# Single substitutions in a minibinder against a Rieske 2Fe-2S domain-containing protein

The target was a Rieske 2Fe-2S domain-containing protein, possibly one domain of it.

Target sequence: MPDFIRICSQSELPASGTVAEFTANGRALCVANLNGAISVLNGVCPHEEGPLGEGTIENGCVVCPWHGYGFDLRTGQAPDDPSMKVEVFESKLEDGELRAKL

Starting binder sequence: GLSPAEERAIQRQFIDDLDRAAKAGRRAEFDRLEREFLAFLARSSLSATWKEIARDAIERGRRRLQ

Modelled complex:
């Protein structure tokens, strides 16, 4: 059975409309909060490895701070380049903690 | 005019070109690209998010050239 692993406490979640970087199992992650909907994505932009967890949210996408590629928070697809995507992990808030299947 | 997606693509091309010029140490080319990019940004309808990314990219290239 795949396991959810702990990412952070609920009190550590980024504010609505923002992203933050977390590390779990040696993996950099981008945690996004859009109006209370929490997404957990791979934290490394596939273009040139920019830090998505230091980016911003625009139009339902996290925008990489290096070159401005956006990635849809639900699907991980780049709307401006269909060949690029980032992994979106299944996640849940449970017992005051954010957990994800990495 | 240009669509938002077209303006974002132009911005990304400028940033890629600035990064390449900076990595190659080509200061005169970087200076020309920066002037052209700033002129494009002034005309564009890009949001503050993308304009800040552009300014950060220019600053990043300047540091590499120093």
């Amino acid at each position: 059975m795949p396991d959810f692993i702990r990412i952070c406490s609920q009190s550590e979640l980024p504010a609505s409309g923002t992203v933050a970087e977390f590390t779990a199992n040696g993996r950099a992650l981008c945690v996004a909060n859009l109006n209370g909907a929490i997404s957990v994505l791979n934290g490394v932009c596939p273009h040139e490895e920019g830090p998505l967890g230091e980016g911003t949210i625009e139009n339902g996408c996290v925008v990489c701070p290096w070159h401005g590629y956006g990635f849809d928070l639900r699907t991980g697809q780049a709307p401006d380049d269909p060949s690029m995507k980032v992994e979106v992990f299944e996640s849940k808030l449970e017992d005051g903690e954010l957990r994800a299947k990495l | 005019g240009l669509s938002p997606a077209e303006e974002r693509a132009i911005q990304r091309q400028f940033i890629d070109d600035l990064d390449r010029a900076a990595k190659a140490g080509r200061r005169a080319e970087f200076d020309r690209l920066e002037r052209e990019f700033l002129a494009f940004l002034a005309r564009s309808s890009l949001s503050a998010t993308w304009k800040e990314i552009a300014r950060d990219a220019i600053e990043r290239g300047r540091r590499r050239l120093q």

Target and binder complexes were modeled, and all binding outcomes were predicted from those models; nothing was measured.

## Trial 1: R8S

The predicted consequence of R8S for complex formation with the target was a loss relative to the parent, here the starting design. Arg8, in the binder's first helix, had formed a salt bridge with Asp80 of the target. The model did not place Ser8 reliably, so its contacts could not be read. Serine is short and uncharged, so the loss probably reflected the missing ion pair. The parent was kept.

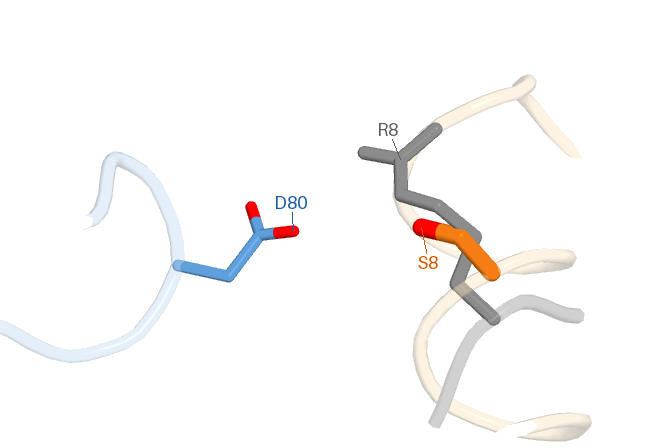
Close-up of R8S beside Asp80 of the target, with the old side chain in gray, the new one in orange and the target residue in blue. In every panel, a dashed line is a polar contact in that particular model; the text counts only contacts that most of the models share.

## Trial 2: R8Q

Our model estimated that R8Q diminished binding, and the parent again stood. The substitution removed the same salt bridge between binder Arg8 and target Asp80. Glutamine is longer than serine and still polar, but it carries no charge. Its placement was also unreliable, so no replacement contact could be claimed. Loss of the positive charge is the inference that fits both variants at this position.

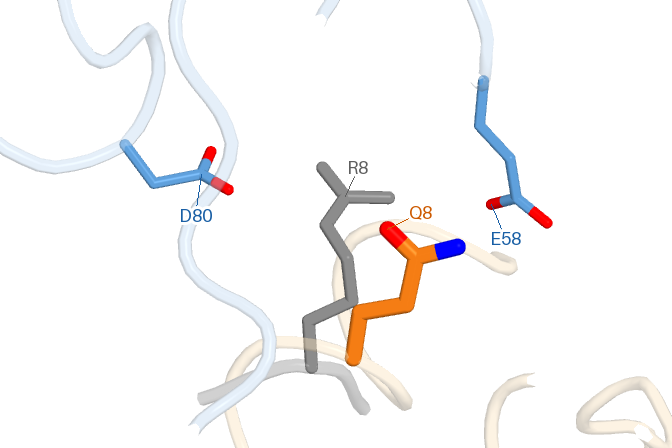
Close-up of R8Q, with Glu58 and Asp80 of the target.

## Trial 3: W50Y

W50Y was predicted to render the binder far more potent at binding the target, and it was carried forward into a new parent. Trp50, in the binder's third helix, had packed on Glu58 and Val63 of the target and hydrogen-bonded to the backbone of Gly68. Tyr50 packed on Val63 and Gly68, without that hydrogen bond. The contacts alone do not explain so large a gain; a smaller aromatic ring may simply have fitted better.

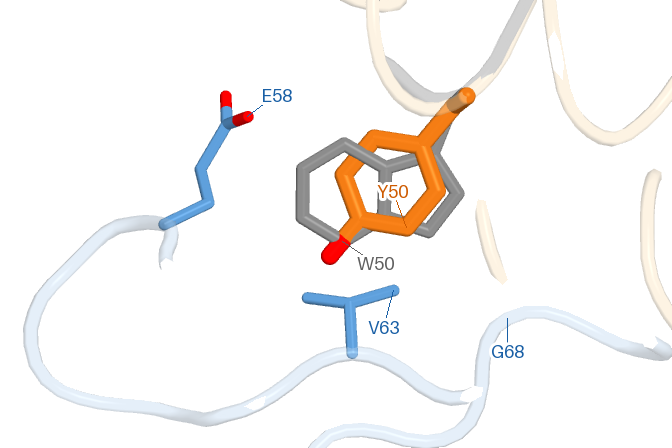
Close-up of W50Y, with Glu58, Val63 and Gly68 of the target.

## Trial 4: S47R

The predicted consequence of S47R for complex formation was a large loss. Ser47 lies in the loop before the binder's third helix, where it had hydrogen-bonded to target Glu58. Arg47 formed a salt bridge with Glu58 instead, and binder Gln11 gained a hydrogen bond to the backbone of target His67. These contacts looked favorable and do not account for the result. One possibility is that the larger side chain was costly to accommodate. The parent was unchanged.

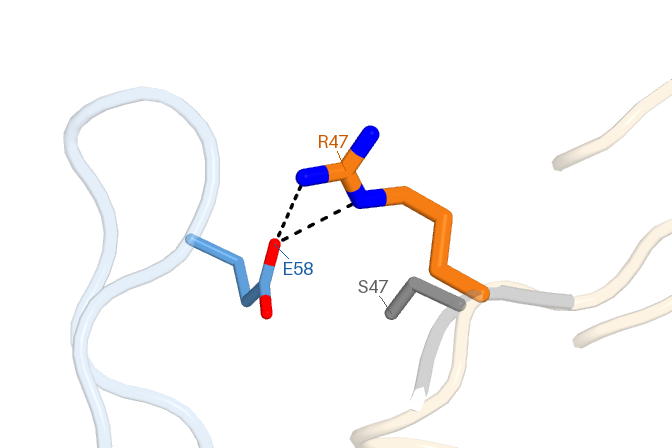
Close-up of S47R, with Glu58 of the target.

## Trial 5: D19R

Our model estimated that D19R diminished binding, so the substitution was not retained. Asp19, in the binder's first helix, had hydrogen-bonded to target His67 while sitting close to the like charge of target Glu48. Arg19 turned that repulsion into a salt bridge with Glu48 but lost the hydrogen bond to His67, which binder Asp16 picked up. The original pairing with His67 may have mattered more than relief of the charge clash.

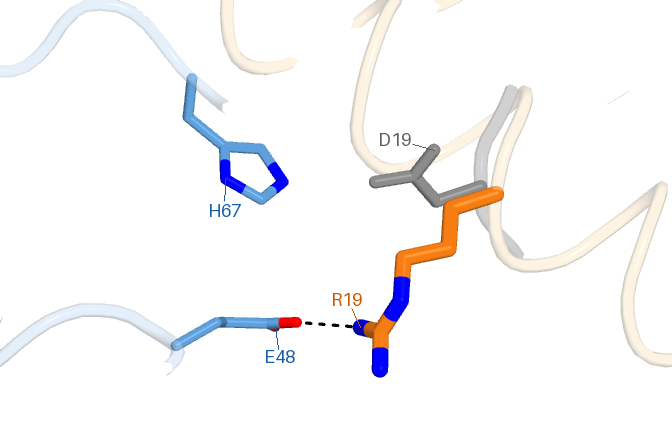
Close-up of D19R, with Glu48 and His67 of the target.

## Trial 6: D19E

D19E was predicted to render the binder more potent at binding the target, and it joined W50Y in the parent. Glu19 kept the hydrogen bond to target His67 and also packed on that residue. It remained near Glu48, so the unfavorable proximity of like charges persisted. Glutamate has the same charge as aspartate but a longer side chain, and the extra length probably allowed the added contact with His67.

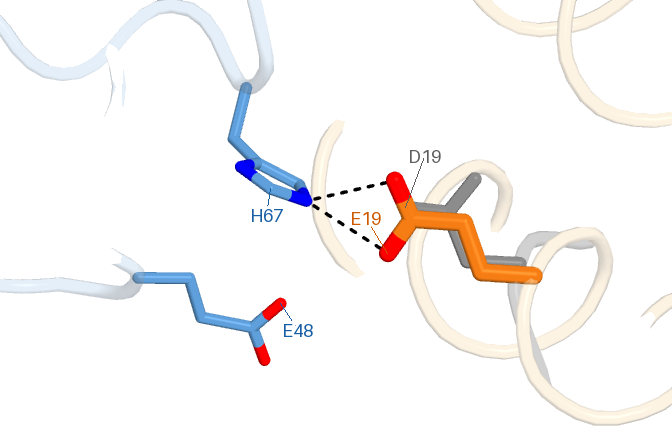
Close-up of D19E, with Glu48 and His67 of the target.

## Trial 7: S47R

The predicted consequence of S47R, now tested in the parent carrying W50Y and D19E, was a loss. The contacts changed as they had before: the hydrogen bond from Ser47 to target Glu58 gave way to a salt bridge from Arg47, and binder Gln11 hydrogen-bonded to the backbone of target His67. The decline was less severe than in the earlier background, a difference the contacts do not explain. The cost of a bulkier side chain remained a plausible reading. Ser47 was retained.

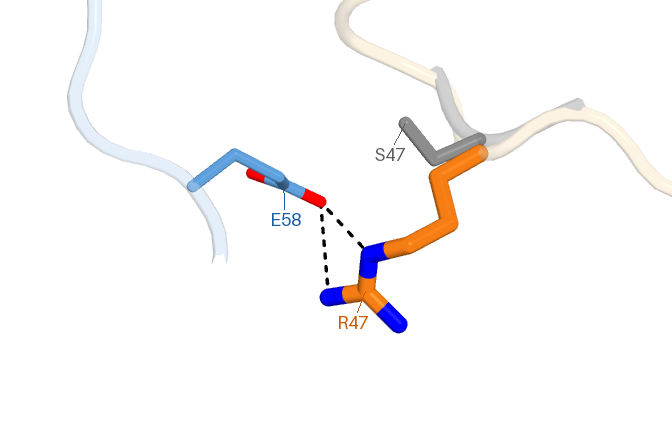
Close-up of S47R in the later parent, with Glu58 of the target.

## Trial 8: R12A

Our model estimated that R12A diminished binding, and the parent was kept. Arg12, in the binder's first helix, had packed on His67, Tyr69 and Asp80 of the target and formed a salt bridge with Asp80. Ala12 retained only the packing on Tyr69. Alanine is small and uncharged, so it could replace neither the reach nor the ion pair of arginine, which probably explains the loss.

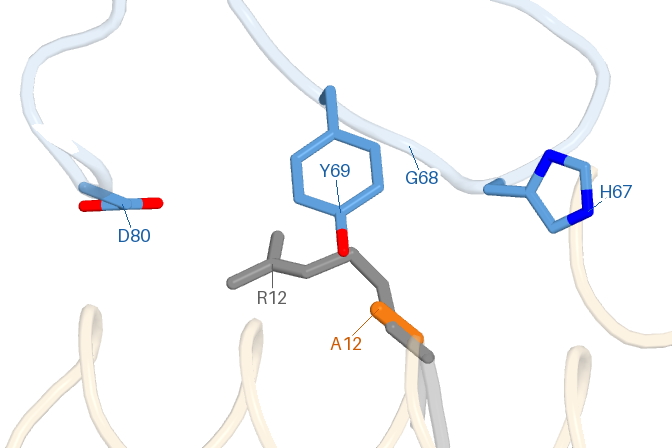
Close-up of R12A, with His67, Gly68, Tyr69 and Asp80 of the target.

## Trial 9: D16H

D16H was predicted to render the binder more potent at binding the target, and it was added to W50Y and D19E in the parent. Asp16, in the binder's first helix, had sat close to the like charge of target Glu48. His16 made only marginal contact with His47, Glu48 and His67, while binder Ile53 lost its packing on His67. Removing a negative charge from beside Glu48 is the likeliest source of the gain, since the new contacts were slight.

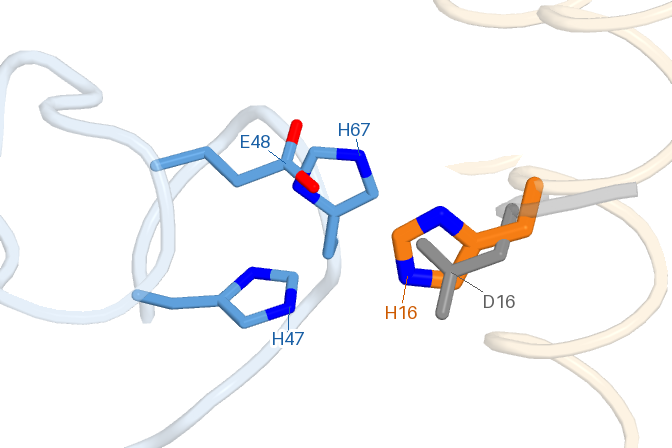
Close-up of D16H, with His47, Glu48 and His67 of the target.

## Trial 10: I53G

The predicted consequence of I53G for complex formation was a large loss. Ile53, in the binder's third helix, had packed on target Pro65. The model gave no dependable placement for the variant, so its remaining contacts could not be judged. Glycine has no side chain with which to replace the hydrophobic surface of isoleucine, a probable reason for the decline. The parent was retained.

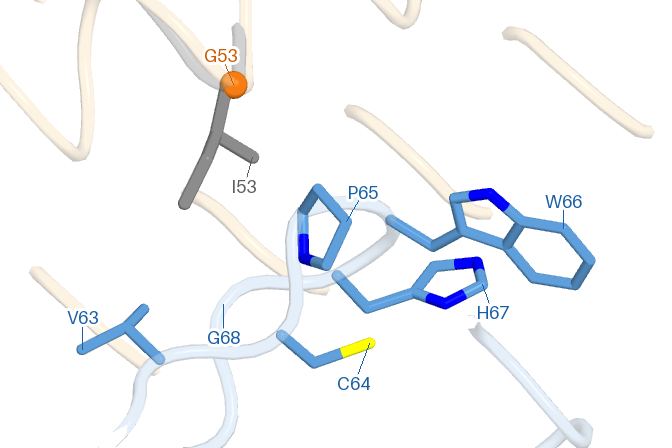
Close-up of I53G laid onto the earlier design's pose, with Val63, Cys64, Pro65, Trp66, His67 and Gly68 of the target.

## Trial 11: Y50K

Our model estimated that Y50K strongly diminished binding, leaving the parent in place. Lys50 kept the packing of Tyr50 on target Val63 and Gly68 and added a salt bridge with Glu58. Binder Ile53 also gained packing on Gly68. Elsewhere, however, binder Arg12 lost its hydrogen bonds to the backbone of His67 and Gly68, and Thr49 lost its hydrogen bond to Glu58. The new charge apparently did not compensate for the missing aromatic ring and these losses.

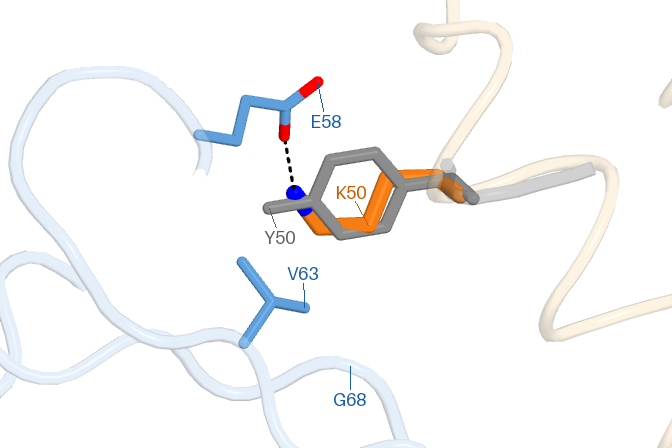
Close-up of Y50K, with Glu58, Val63 and Gly68 of the target.

## Trial 12: S47D

S47D was predicted to render the binder far less potent at binding the target, and it was discarded. Ser47 had hydrogen-bonded to target Glu58; Asp47 packed against that residue but placed a like charge beside it. Binder Ile53 gained packing on Gly68, whereas Arg12 lost its packing on Asp80 and its hydrogen bonds to the backbone of His67 and Gly68. Repulsion between Asp47 and Glu58 probably contributed.

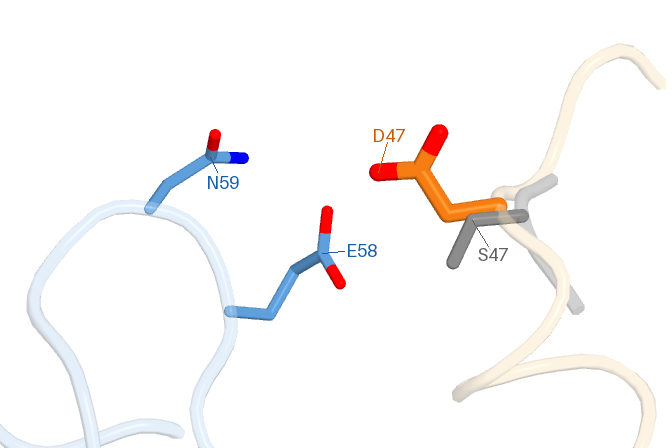
Close-up of S47D, with Glu58 and Asn59 of the target.

## Trial 13: R12N

The predicted consequence of R12N was a large loss, and the parent stood. In this parent, Arg12 also hydrogen-bonded to the backbone of target His67 and Gly68, besides its salt bridge with Asp80 and its packing on His67, Tyr69 and Asp80. Asn12 kept only the hydrogen bond to the His67 backbone and the packing on Tyr69. Binder His16 gained a hydrogen bond to target His47. Asparagine is shorter and uncharged, which probably accounts for the deficit.

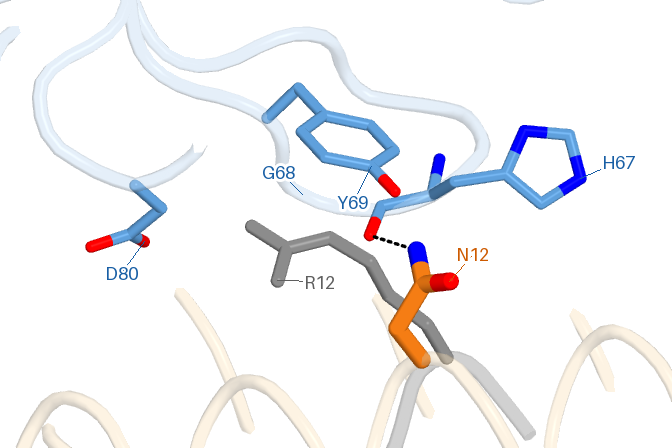
Close-up of R12N, with His67, Gly68, Tyr69 and Asp80 of the target.

## Trial 14: R12M

Our model estimated that R12M strongly diminished binding, and Arg12 was retained. Met12 packed on target Tyr69 but lost the salt bridge and both backbone hydrogen bonds. Binder His16 packed on His47 and Ile53 on Gly68, while Thr49 lost its packing on Val63. Methionine is long but neither charged nor able to replace arginine's hydrogen bonds, a likely reason for the loss.

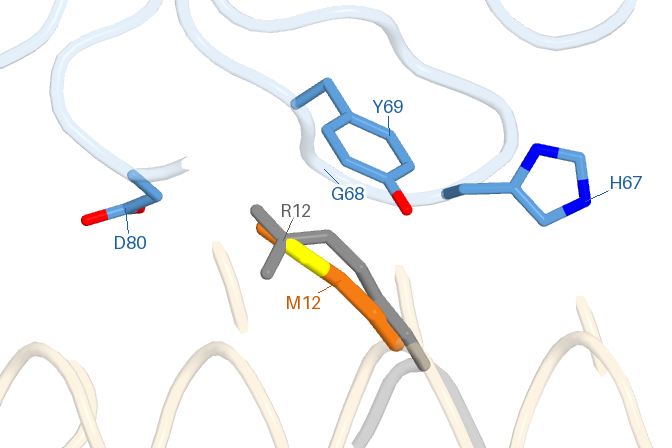
Close-up of R12M, with His67, Gly68, Tyr69 and Asp80 of the target.

## Trial 15: E19P

E19P was predicted to render the binder far less potent at binding the target, so Glu19 remained in the parent. Glu19 had hydrogen-bonded to and packed on target His67, despite lying near the like charge of Glu48. Pro19 could not be placed with confidence. Proline is poorly suited to the interior of a helix, and its side chain cannot replace glutamate's hydrogen bond; either could underlie the decline.

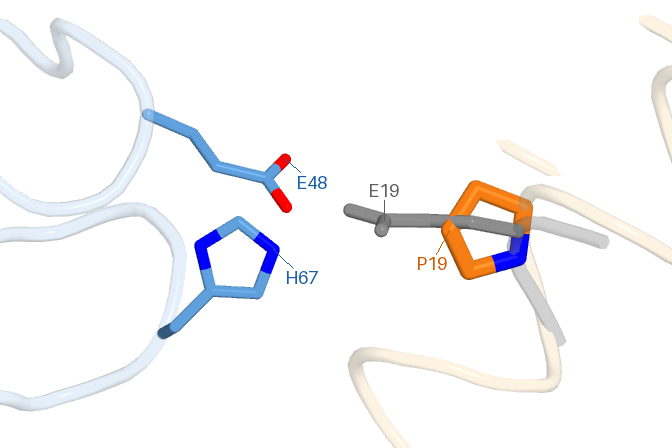
Close-up of E19P laid onto the earlier design's pose, with Glu48 and His67 of the target.

## Trial 16: R12Q

The predicted consequence of R12Q was a large loss, and the parent was unchanged. Gln12 kept a hydrogen bond to the backbone of target Gly68 and packing on Tyr69, but lost the salt bridge with Asp80. Binder His16 hydrogen-bonded to and packed on His47, and Tyr50 packed on Glu58, while Thr49 lost its packing on Val63. Polarity without charge was apparently insufficient here.

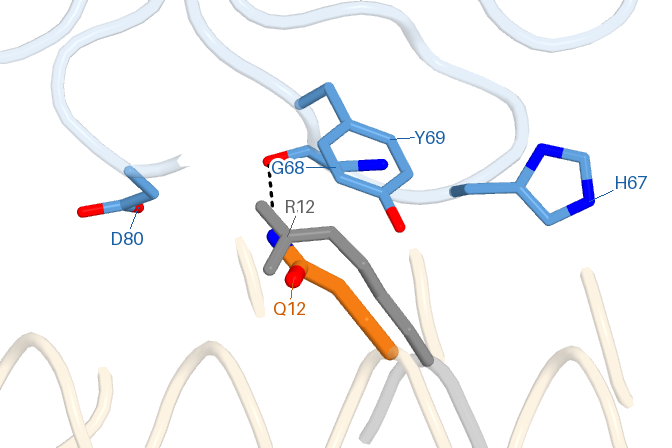
Close-up of R12Q, with His67, Gly68, Tyr69 and Asp80 of the target.

## Trial 17: R12H

Our model estimated that R12H strongly diminished binding, and the substitution was rejected. His12 hydrogen-bonded to the backbone of target His67 and packed on Gly68 and Tyr69, but made no salt bridge with Asp80. Binder Tyr50 gained packing on Glu58 and Ile53 on Gly68; Thr49 lost packing on Val63. The missing ion pair again offered the simplest explanation.

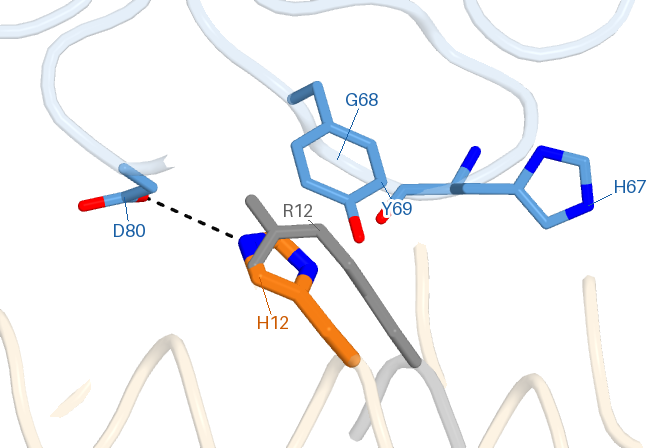
Close-up of R12H, with His67, Gly68, Tyr69 and Asp80 of the target.

## Trial 18: Y50I

Y50I was predicted to render the binder less potent at binding the target, and Tyr50 was kept. Ile50 packed on target Gly68 but no longer on Val63. Binder Gln11 gained a hydrogen bond to the His67 backbone, and Ile53 packed on His67 and Gly68, yet Arg12 lost both of its backbone hydrogen bonds. Isoleucine is hydrophobic but not aromatic, which may explain its poorer fit.

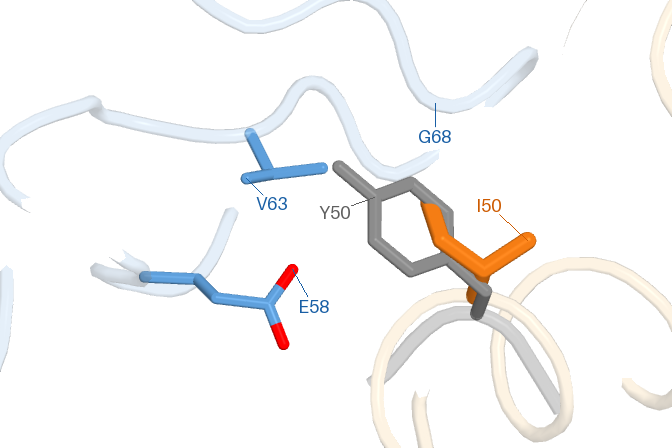
Close-up of Y50I, with Glu58, Val63 and Gly68 of the target.

## Trial 19: R12F

The predicted consequence of R12F was a large loss, and the parent was retained. Phe12 packed broadly on His67, Gly68, Tyr69 and Asp80 of the target, but could not supply the salt bridge or backbone hydrogen bonds of Arg12. Tyr50 gained packing on Glu58, and Ile53 on His67 and Gly68, while Thr49 lost its packing on Val63. Contact area alone apparently did not replace arginine's charge and polarity.

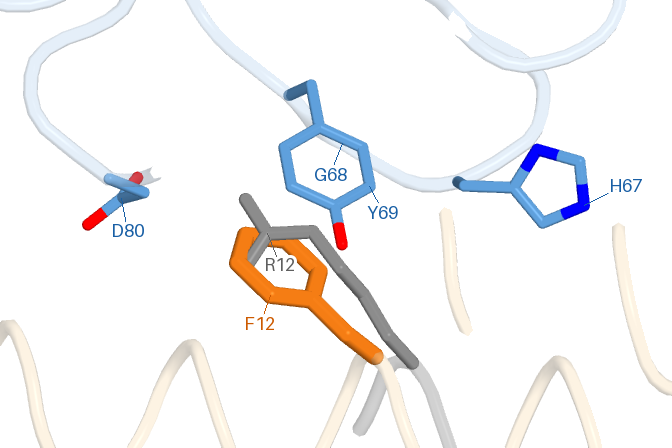
Close-up of R12F, with His67, Gly68, Tyr69 and Asp80 of the target.

## Final design

The best design combined W50Y, D19E and D16H, and was predicted to bind far better than the starting binder. Its modeled interface was confident.

Final binder sequence: GLSPAEERAIQRQFIHDLERAAKAGRRAEFDRLEREFLAFLARSSLSATYKEIARDAIERGRRRLQ

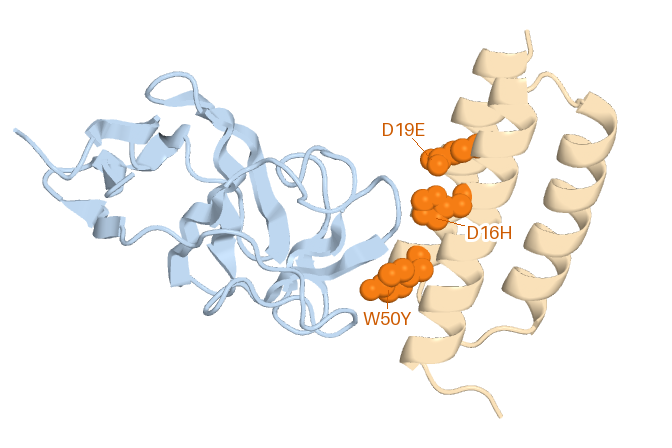
The whole final complex, with the target in pale blue, the binder in pale orange and the side chains that differ from the start as orange spheres.

## What this target wants from a binder

The predictions favored arginine at binder positions 8 and 12, facing target Asp80. At position 12, small, polar, hydrophobic and aromatic replacements all lost, so charge, reach and hydrogen bonding seemed to be needed together. Position 50 favored tyrosine over tryptophan, lysine and isoleucine, consistent with a mid-sized aromatic side chain beside Val63 and Gly68.

Position 19 favored glutamate, which was long enough to hydrogen-bond to and pack on His67; arginine and proline were poorer choices. At position 16, histidine was preferred to aspartate, probably because it avoided a negative charge near Glu48, though no other residue was tried. Position 47 favored small, neutral serine beside Glu58: aspartate brought repulsion, and arginine lost despite its salt bridge. Position 53 needed more than glycine, and its isoleucine supplied hydrophobic packing on Pro65.

The main things to avoid were uncharged substitutes opposite Asp80, added negative charge near Glu48 or Glu58 without a compensating contact, and the assumption that a new salt bridge must help. Binder residues Ile15, Thr49 and Arg60 also touched the target in the final model, but were never varied, so their importance remained untested.